Side-chain replacements in a minibinder for 6-phosphogluconolactonase

The target was 6-phosphogluconolactonase from Actinomycetota.

Target sequence: MRLIVHDTPEDTSRAVAERIAGLAREADDRFTLGLSGGTTPAPAYRILAGTDLDWDRIDLWVSDERWVPWDHERSNGRMAMDVLAGPVGARLLRPPYGDGTDPDRSAAGYEEMLRQVLDDRRPDVIHLGMGDDGHTASLFPGTQALEEWHRWVVANWVPEQSEFRITSTYPLIWSARVVIVQAHGAGKAAALRDSFAGLTPAGKLGGGDAAVEWHVDRAAASLLD

Starting binder: MTVTVNLDSESEHALQKEFLKALAIIKETDEPVKVVFDFGDGVTPTPEQMKLVSKLIKEWKEL

Backbone model:
């Protein structure tokens, strides 16, 4: 496990984009990249969209998703399409939504898609954020998804948000080659401290074979004492 | 510029030397710095490793 402390959020996003691009260039054949939502990862994805990567060889997917229509402003898949997959012409795998499905069927169908694309290979990179409560993906404290030991993708009811999420689980995340966790700002500092003490969902990302890299700014690292 | 702090040691002497080396580089450079803390293969950093991380971050803030 590594902690990389950058001067600014902008430096952090640039380093994350450069790290992902470097790993993609080293891949022998196909490369898979799990994307995160929210305001934290979008700048890194805009930087990636400006690179000369061979996007025909890259499969994009989302590590978690809100149970909303694909065109909804809260969809992580919509953000990923708008800032990265659309501009570069890359394939983006998204949880099914619409008539004839529900959160549990969507999670099962999405897991099937991921297993077919990976074809017994490990995910190459999973890019994750961290919430102020130390959640990562949609693995919130006190929720059932934290206890999943077999499935890669589940629907998770999140009481504090009053919604279902479609989320990667520890079995999936732990199986990746590289996990990049990105967090910025003083508002993340307590959660980062608690995670490095093993007290949060994000603090358990090192439980498998993945190489875990934490990329943070100085403000987010300010409470590591 | 990248400054790597190797914290994968049980030797307090070795850890303090890594700290002093890293801090000297940070103080002397005019370039933007990123600091890499390498904890080795452990799941959770030890209290001793975290004391050095905290000390370096604190000194770095004051620059």
């Amino acid at each position: 496990m590594r902690l990389i402390v950058h001067d600014t959020p902008e430096d952090t996003s640039r380093a994350v984009a450069e790290r992902i691009a470097g790993l993609a260039r080293e891949a022998d054949d196909r490369f898979t990249l799990g994307l995160s939502g929210g305001t934290t990862p979008a700048p890194a994805y805009r930087i990636l969209a400006g690179t000369d990567l061979d996007w025909d060889r890259i499969d994009l997917w989302v590590s978690d998703e809100r149970w909303v229509p694909w065109d909804h402003e809260r969809s992580n898949g919509r953000m990923a399409m708008d800032v990265l997959a659309g501009p570069v012409g890359a394939r983006l795998l998204r949880p099914p939504y619409g008539d004839g499905t529900d959160p549990d069927r969507s999670a099962a169908g999405y897991e099937e898609m991921l297993r077919q694309v990976l074809d017994d290979r490990r995910p190459d990179v999973i890019h994750l954020g961290m919430g102020d409560d130390g959640h990562t993906a949609s693995l919130f404290p006190g929720t059932q998804a934290l206890e999943e030991w077999h499935r890669w993708v589940v629907a998770n009811w999140v009481p504090e948000q009053s919604e279902f999420r479609i989320t990667s689980t520890y079995p999936l995340i732990w199986s990746a080659r590289v996990v990049i966790v990105q967090a910025h700002g003083a508002g993340k500092a307590a959660a980062l401290r608690d995670s490095f003490a093993g007290l949060t969902p994000a603090g358990k990302l090192g439980g498998g074979d993945a190489a875990v890299e934490w990329h943070v700014d100085r403000a987010a690292a300010s409470l590591l004492d | 510029m990248t400054v790597t702090v190797n914290l994968d040691s049980e030797s307090e002497h070795a850890l303090q030397k890594e700290f002093l080396k890293a801090l000297a580089i940070i103080k002397e450079t005019d370039e933007p710095v990123k600091v890499v803390f390498d904890f080795g293969d452990g799941v959770t950093p030890t209290p001793e490793q975290m004391k050095l991380v905290s000390k370096l971050i604190k000194e770095w803030k004051e620059l």

All structures and binding effects described here were computed, not measured.

Modelling the first candidate, W60F, suggested poorer binding than the starting design. In the binder's second helix, W60 had rested against target V5 and R218, with its backbone hydrogen-bonded to R218. The phenylalanine version could not be placed reliably on the target. The smaller ring probably covered too little of that patch, and the starting design remained the parent.

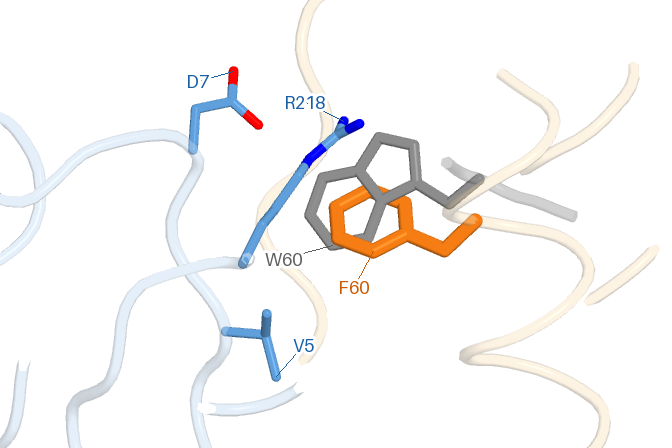
W60F with target V5, D7 and R218, showing the old side chain in gray, the new one in orange and target residues in blue. Each close-up shows one of several predicted models, with close polar atoms joined by dashes; the text counts only contacts that most of the models share.

The binder with F37E was a weaker predicted hit than the parent. F37, in the binder's second strand, had paired its backbone with target L3 and laid its ring against L3 and V5. Glutamate left the binding mode uncertain, plausibly because burying a charge against two hydrophobic side chains is costly.

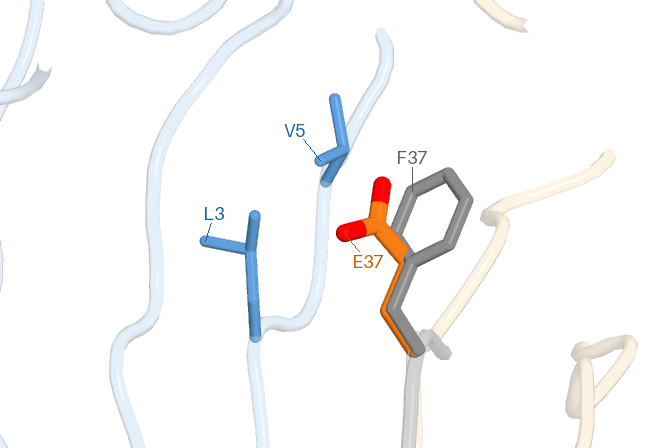
F37E laid onto the parent's pose, with target L3 and V5.

F19Y appeared to make the binder more potent in the predictions, and this candidate became the parent. Position 19 lay in the binder's first helix, where neither ring kept a consistent contact with the target. The contacts therefore did not explain why an added hydroxyl helped.

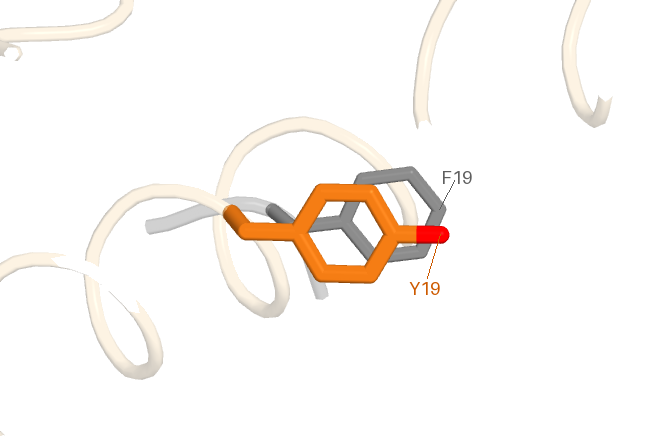
F19Y, with no target residue near enough to be drawn.

For the S54T candidate, predicted affinity fell relative to the parent. S54, in the binder's second helix, had hydrogen-bonded to the backbone of target L224 and touched D225. Threonine kept a hydroxyl but gave no dependable complex. Its extra methyl may have crowded the site or turned the hydroxyl away.

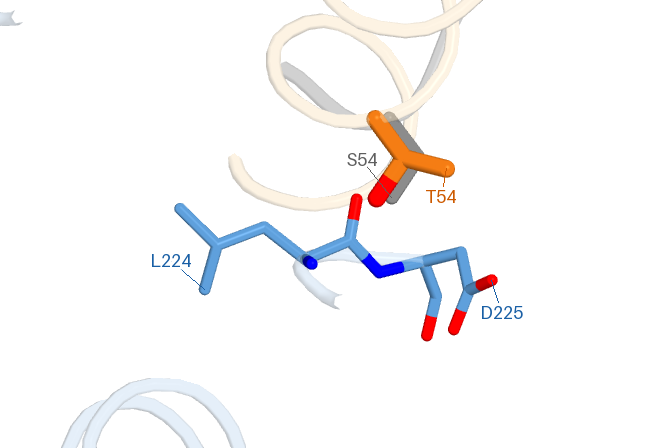
S54T beside target L224 and D225.

Modelling D38S suggested much poorer binding. From the binder's second strand, D38 had lain against target R2 and formed a salt bridge with it. Serine, shorter and uncharged, left no convincing bound arrangement, which pointed to the charge pair as an anchor.

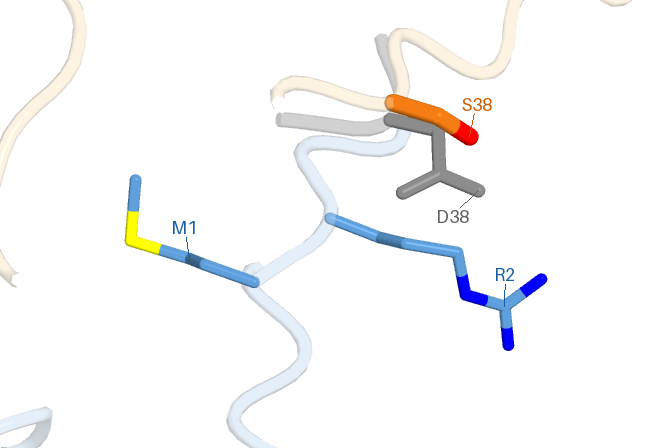
D38S with target M1 and R2.

The binder with D38Q was a far weaker predicted hit than the parent, and its placement was also unreliable. Glutamine can hydrogen-bond to arginine, but it cannot reproduce the salt bridge to target R2. With both a short and a longer neutral residue failing, the missing negative charge was the likeliest cause.

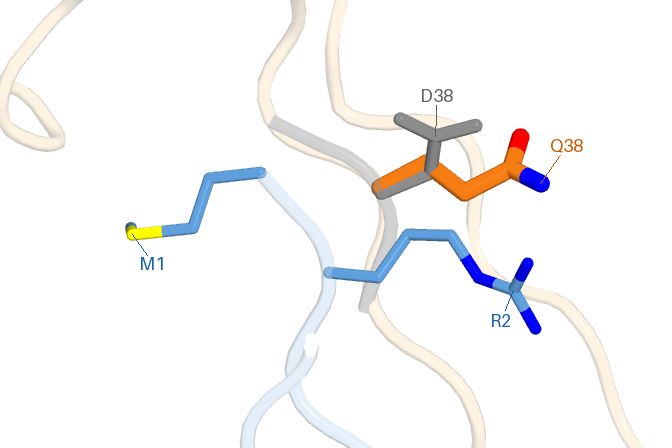
D38Q with target M1 and R2.

T44D + V53Y was predicted to leave the binder far less potent. Binder T44, in a loop, had only grazed target M1, F196, G198 and G203, while V53 in the second helix had leaned on target L224. No trustworthy complex emerged for the pair. Tyrosine may have been too bulky, or aspartate unwelcome near F196, but this candidate could not separate the two.

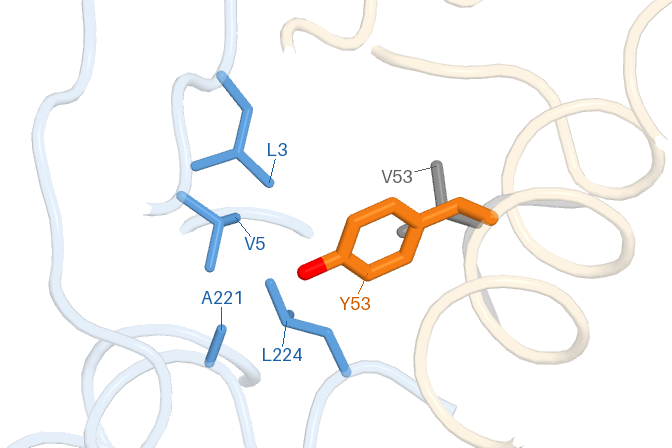
V53Y with target L3, V5, A221 and L224.

For the V53A candidate, computed affinity fell. Alanine no longer reached target L224 as valine had. Elsewhere, binder K34 lost target I4, F39 lost target F196, and K61 lost its hydrogen bond to the backbone of target S222. New contacts from binder T44 to target F196 and binder M50 to target L224 apparently did not compensate.

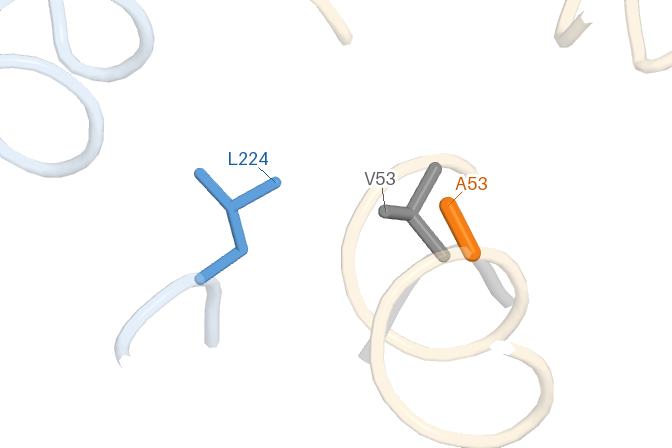
V53A beside target L224.

Modelling V53M suggested poorer binding. Methionine kept the contact with target L224 and also reached F196, but binder F39 came off target L3 and K61 again lost its bond to target S222. Since shrinking and lengthening this side chain both hurt, valine seemed to be the size that let its neighbours settle.

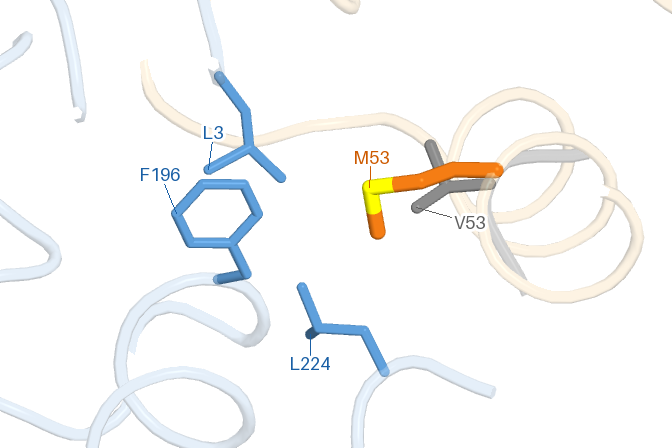
V53M with target L3, F196 and L224.

The binder with V43I was a weaker predicted hit than the parent. Either residue at this loop position lay against target G206 and G207, so the extra carbon found no new partner. Binder M50 gained target L224, but binder V53, S54 and K61 lost contacts with target L224, D225 and S222, respectively. Added bulk against the glycines may have shifted the second helix.

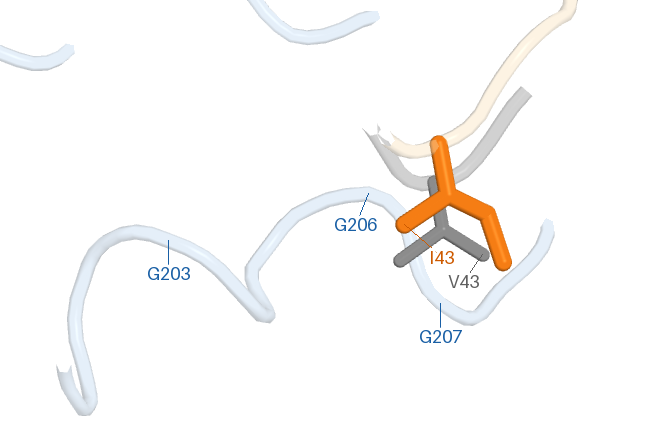
V43I with target G203, G206 and G207.

V33L was predicted to leave the binder about as potent as the parent, and it was not kept. In the binder's second strand, valine had only brushed target V5 and D7. Leucine brushed those and H6, which suggested a position too peripheral for extra bulk to matter.

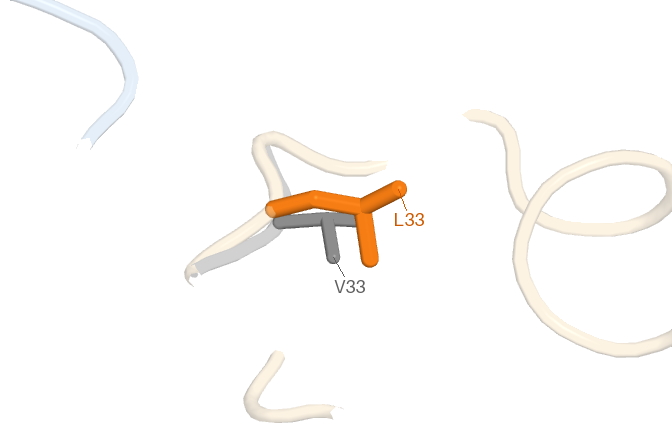
V33L, with no target residue near enough to be drawn.

For the E10D candidate, predicted affinity fell. This binder loop position had no lasting contact with the target, either as glutamate or as the shorter aspartate. The hydrogen bond from binder K61 to target S222 disappeared, but the contacts offered no direct link to the replacement.

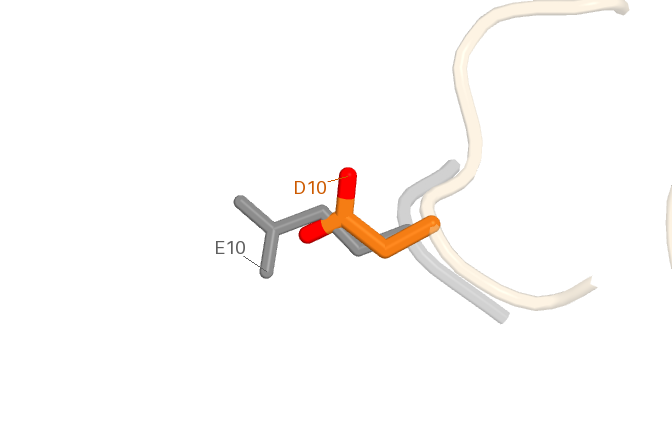
E10D, with no target residue within drawing range.

Modelling K34S suggested better binding, and it joined F19Y in the parent. In the binder's second strand, lysine had stretched across target I4 and H6. Serine gave up I4 but stayed against H6 and added a hydrogen bond to it. That bond, made by a short and less flexible side chain, plausibly outweighed both the loss of I4 and a lost contact between binder V43 and target G206.

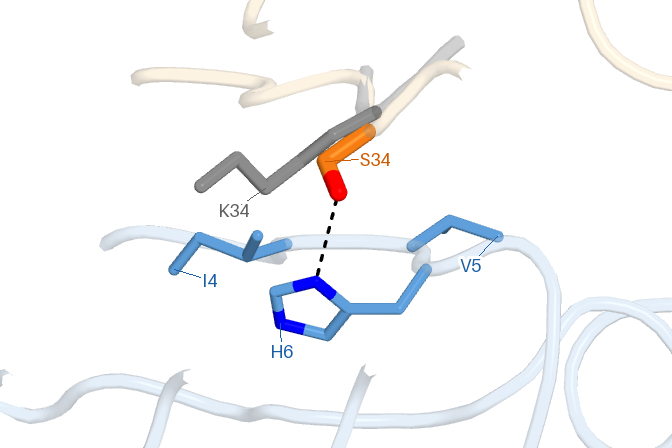
K34S with target I4, V5 and H6.

The binder with T44K was predicted to be a comparable hit, so the parent stayed as it was. Threonine in this binder loop had skimmed target F196, and lysine skimmed F196 and A197. Neither target residue offered a complementary charge, which may be why so little changed.

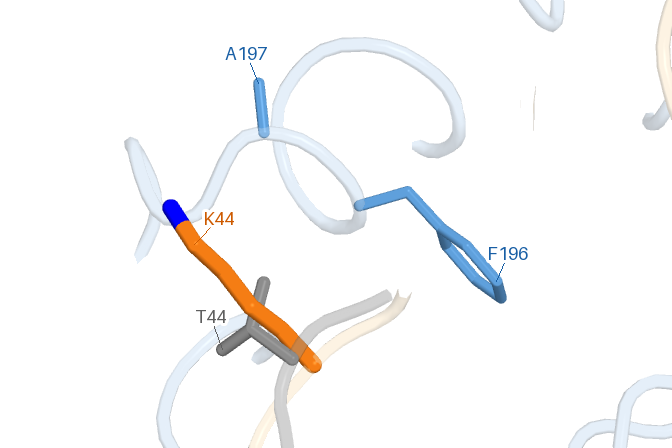
T44K with target F196 and A197.

Q16R + K61A appeared to make the binder far more potent in the predictions, and both replacements were carried forward. Position 16, in the binder's first helix, made no consistent target contact before or after. In the second helix, K61 had hydrogen-bonded to the backbone of target S222, whereas alanine just grazed target R218. Alanine may have steadied the helix, or moving a positive charge away from R218 may have helped, but neither replacement was tried alone and the contacts did not explain the gain. The S222 bond was evidently dispensable here, so its loss in earlier candidates need not have caused their decline.

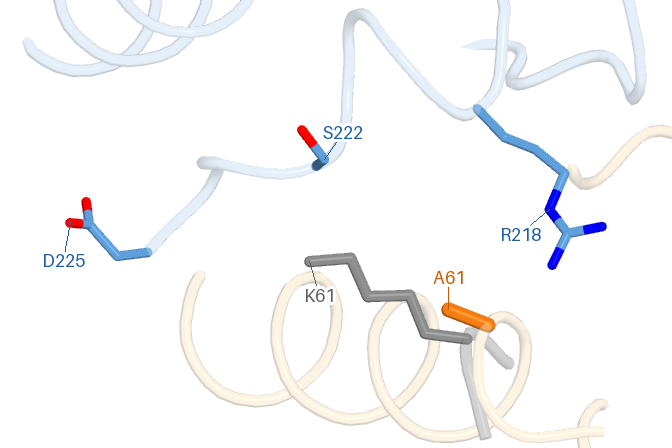
K61A with target R218, S222 and D225.

For the V35L candidate, predicted affinity stayed about level, and the parent was retained. Both residues, in the binder's second strand, made a backbone hydrogen bond with the backbone of target V5. A main-chain interaction like this would be expected to tolerate a similar hydrophobic side chain.

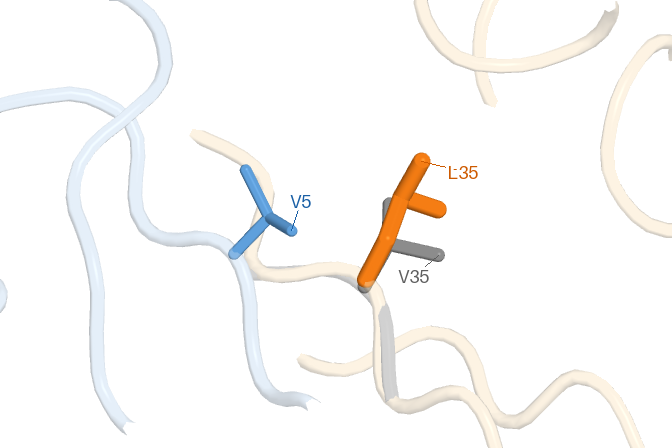
V35L beside target V5.

The best design overall carried Q16R + F19Y + K34S + K61A and was predicted to bind far better than the start, with a confidently modelled interface.

Final binder: MTVTVNLDSESEHALRKEYLKALAIIKETDEPVSVVFDFGDGVTPTPEQMKLVSKLIKEWAEL

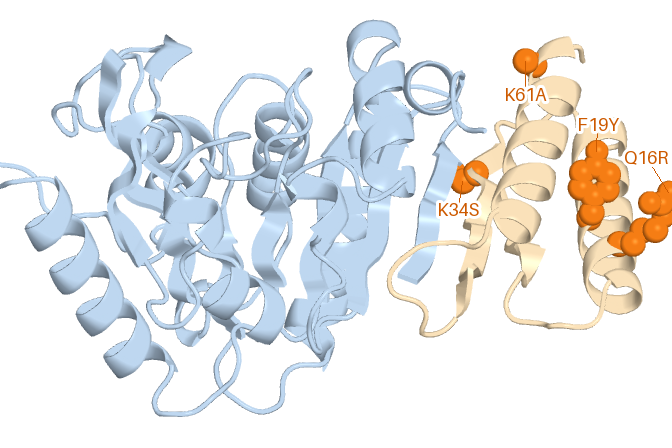
The whole final complex, with the target in pale blue, the binder in pale orange and side chains that differ from the start as orange spheres.

The predictions favored a binder that paired a strand with the target's N-terminal strand, using backbone hydrogen bonds from binder V35, F37, F39 and G40 to target V5, L3 and M1. Along that strand they preferred a small hydrogen-bonding residue at 34 for target H6, a hydrophobic ring at 37 for target L3 and V5, and a negative charge at 38 for target R2. Binder V36 covered target I4, while binder F39, P45 and M50 gathered around target F196, though none of these four was varied.

In the binder's second helix, the predictions favored valine at 53, serine at 54 for the backbone of target L224, and tryptophan at 60 against target V5 and R218, with the untested I57 resting on target A221. They also favored binder Y19 and the combination of R16 with A61, for reasons the contacts left open. Binder positions 33, 35 and 44 tolerated the single replacements tried. The changes to avoid, on these predictions, were neutralizing D38, putting an acid at 37, shrinking W60, resizing V53, adding bulk at 43 or 54, and shortening E10.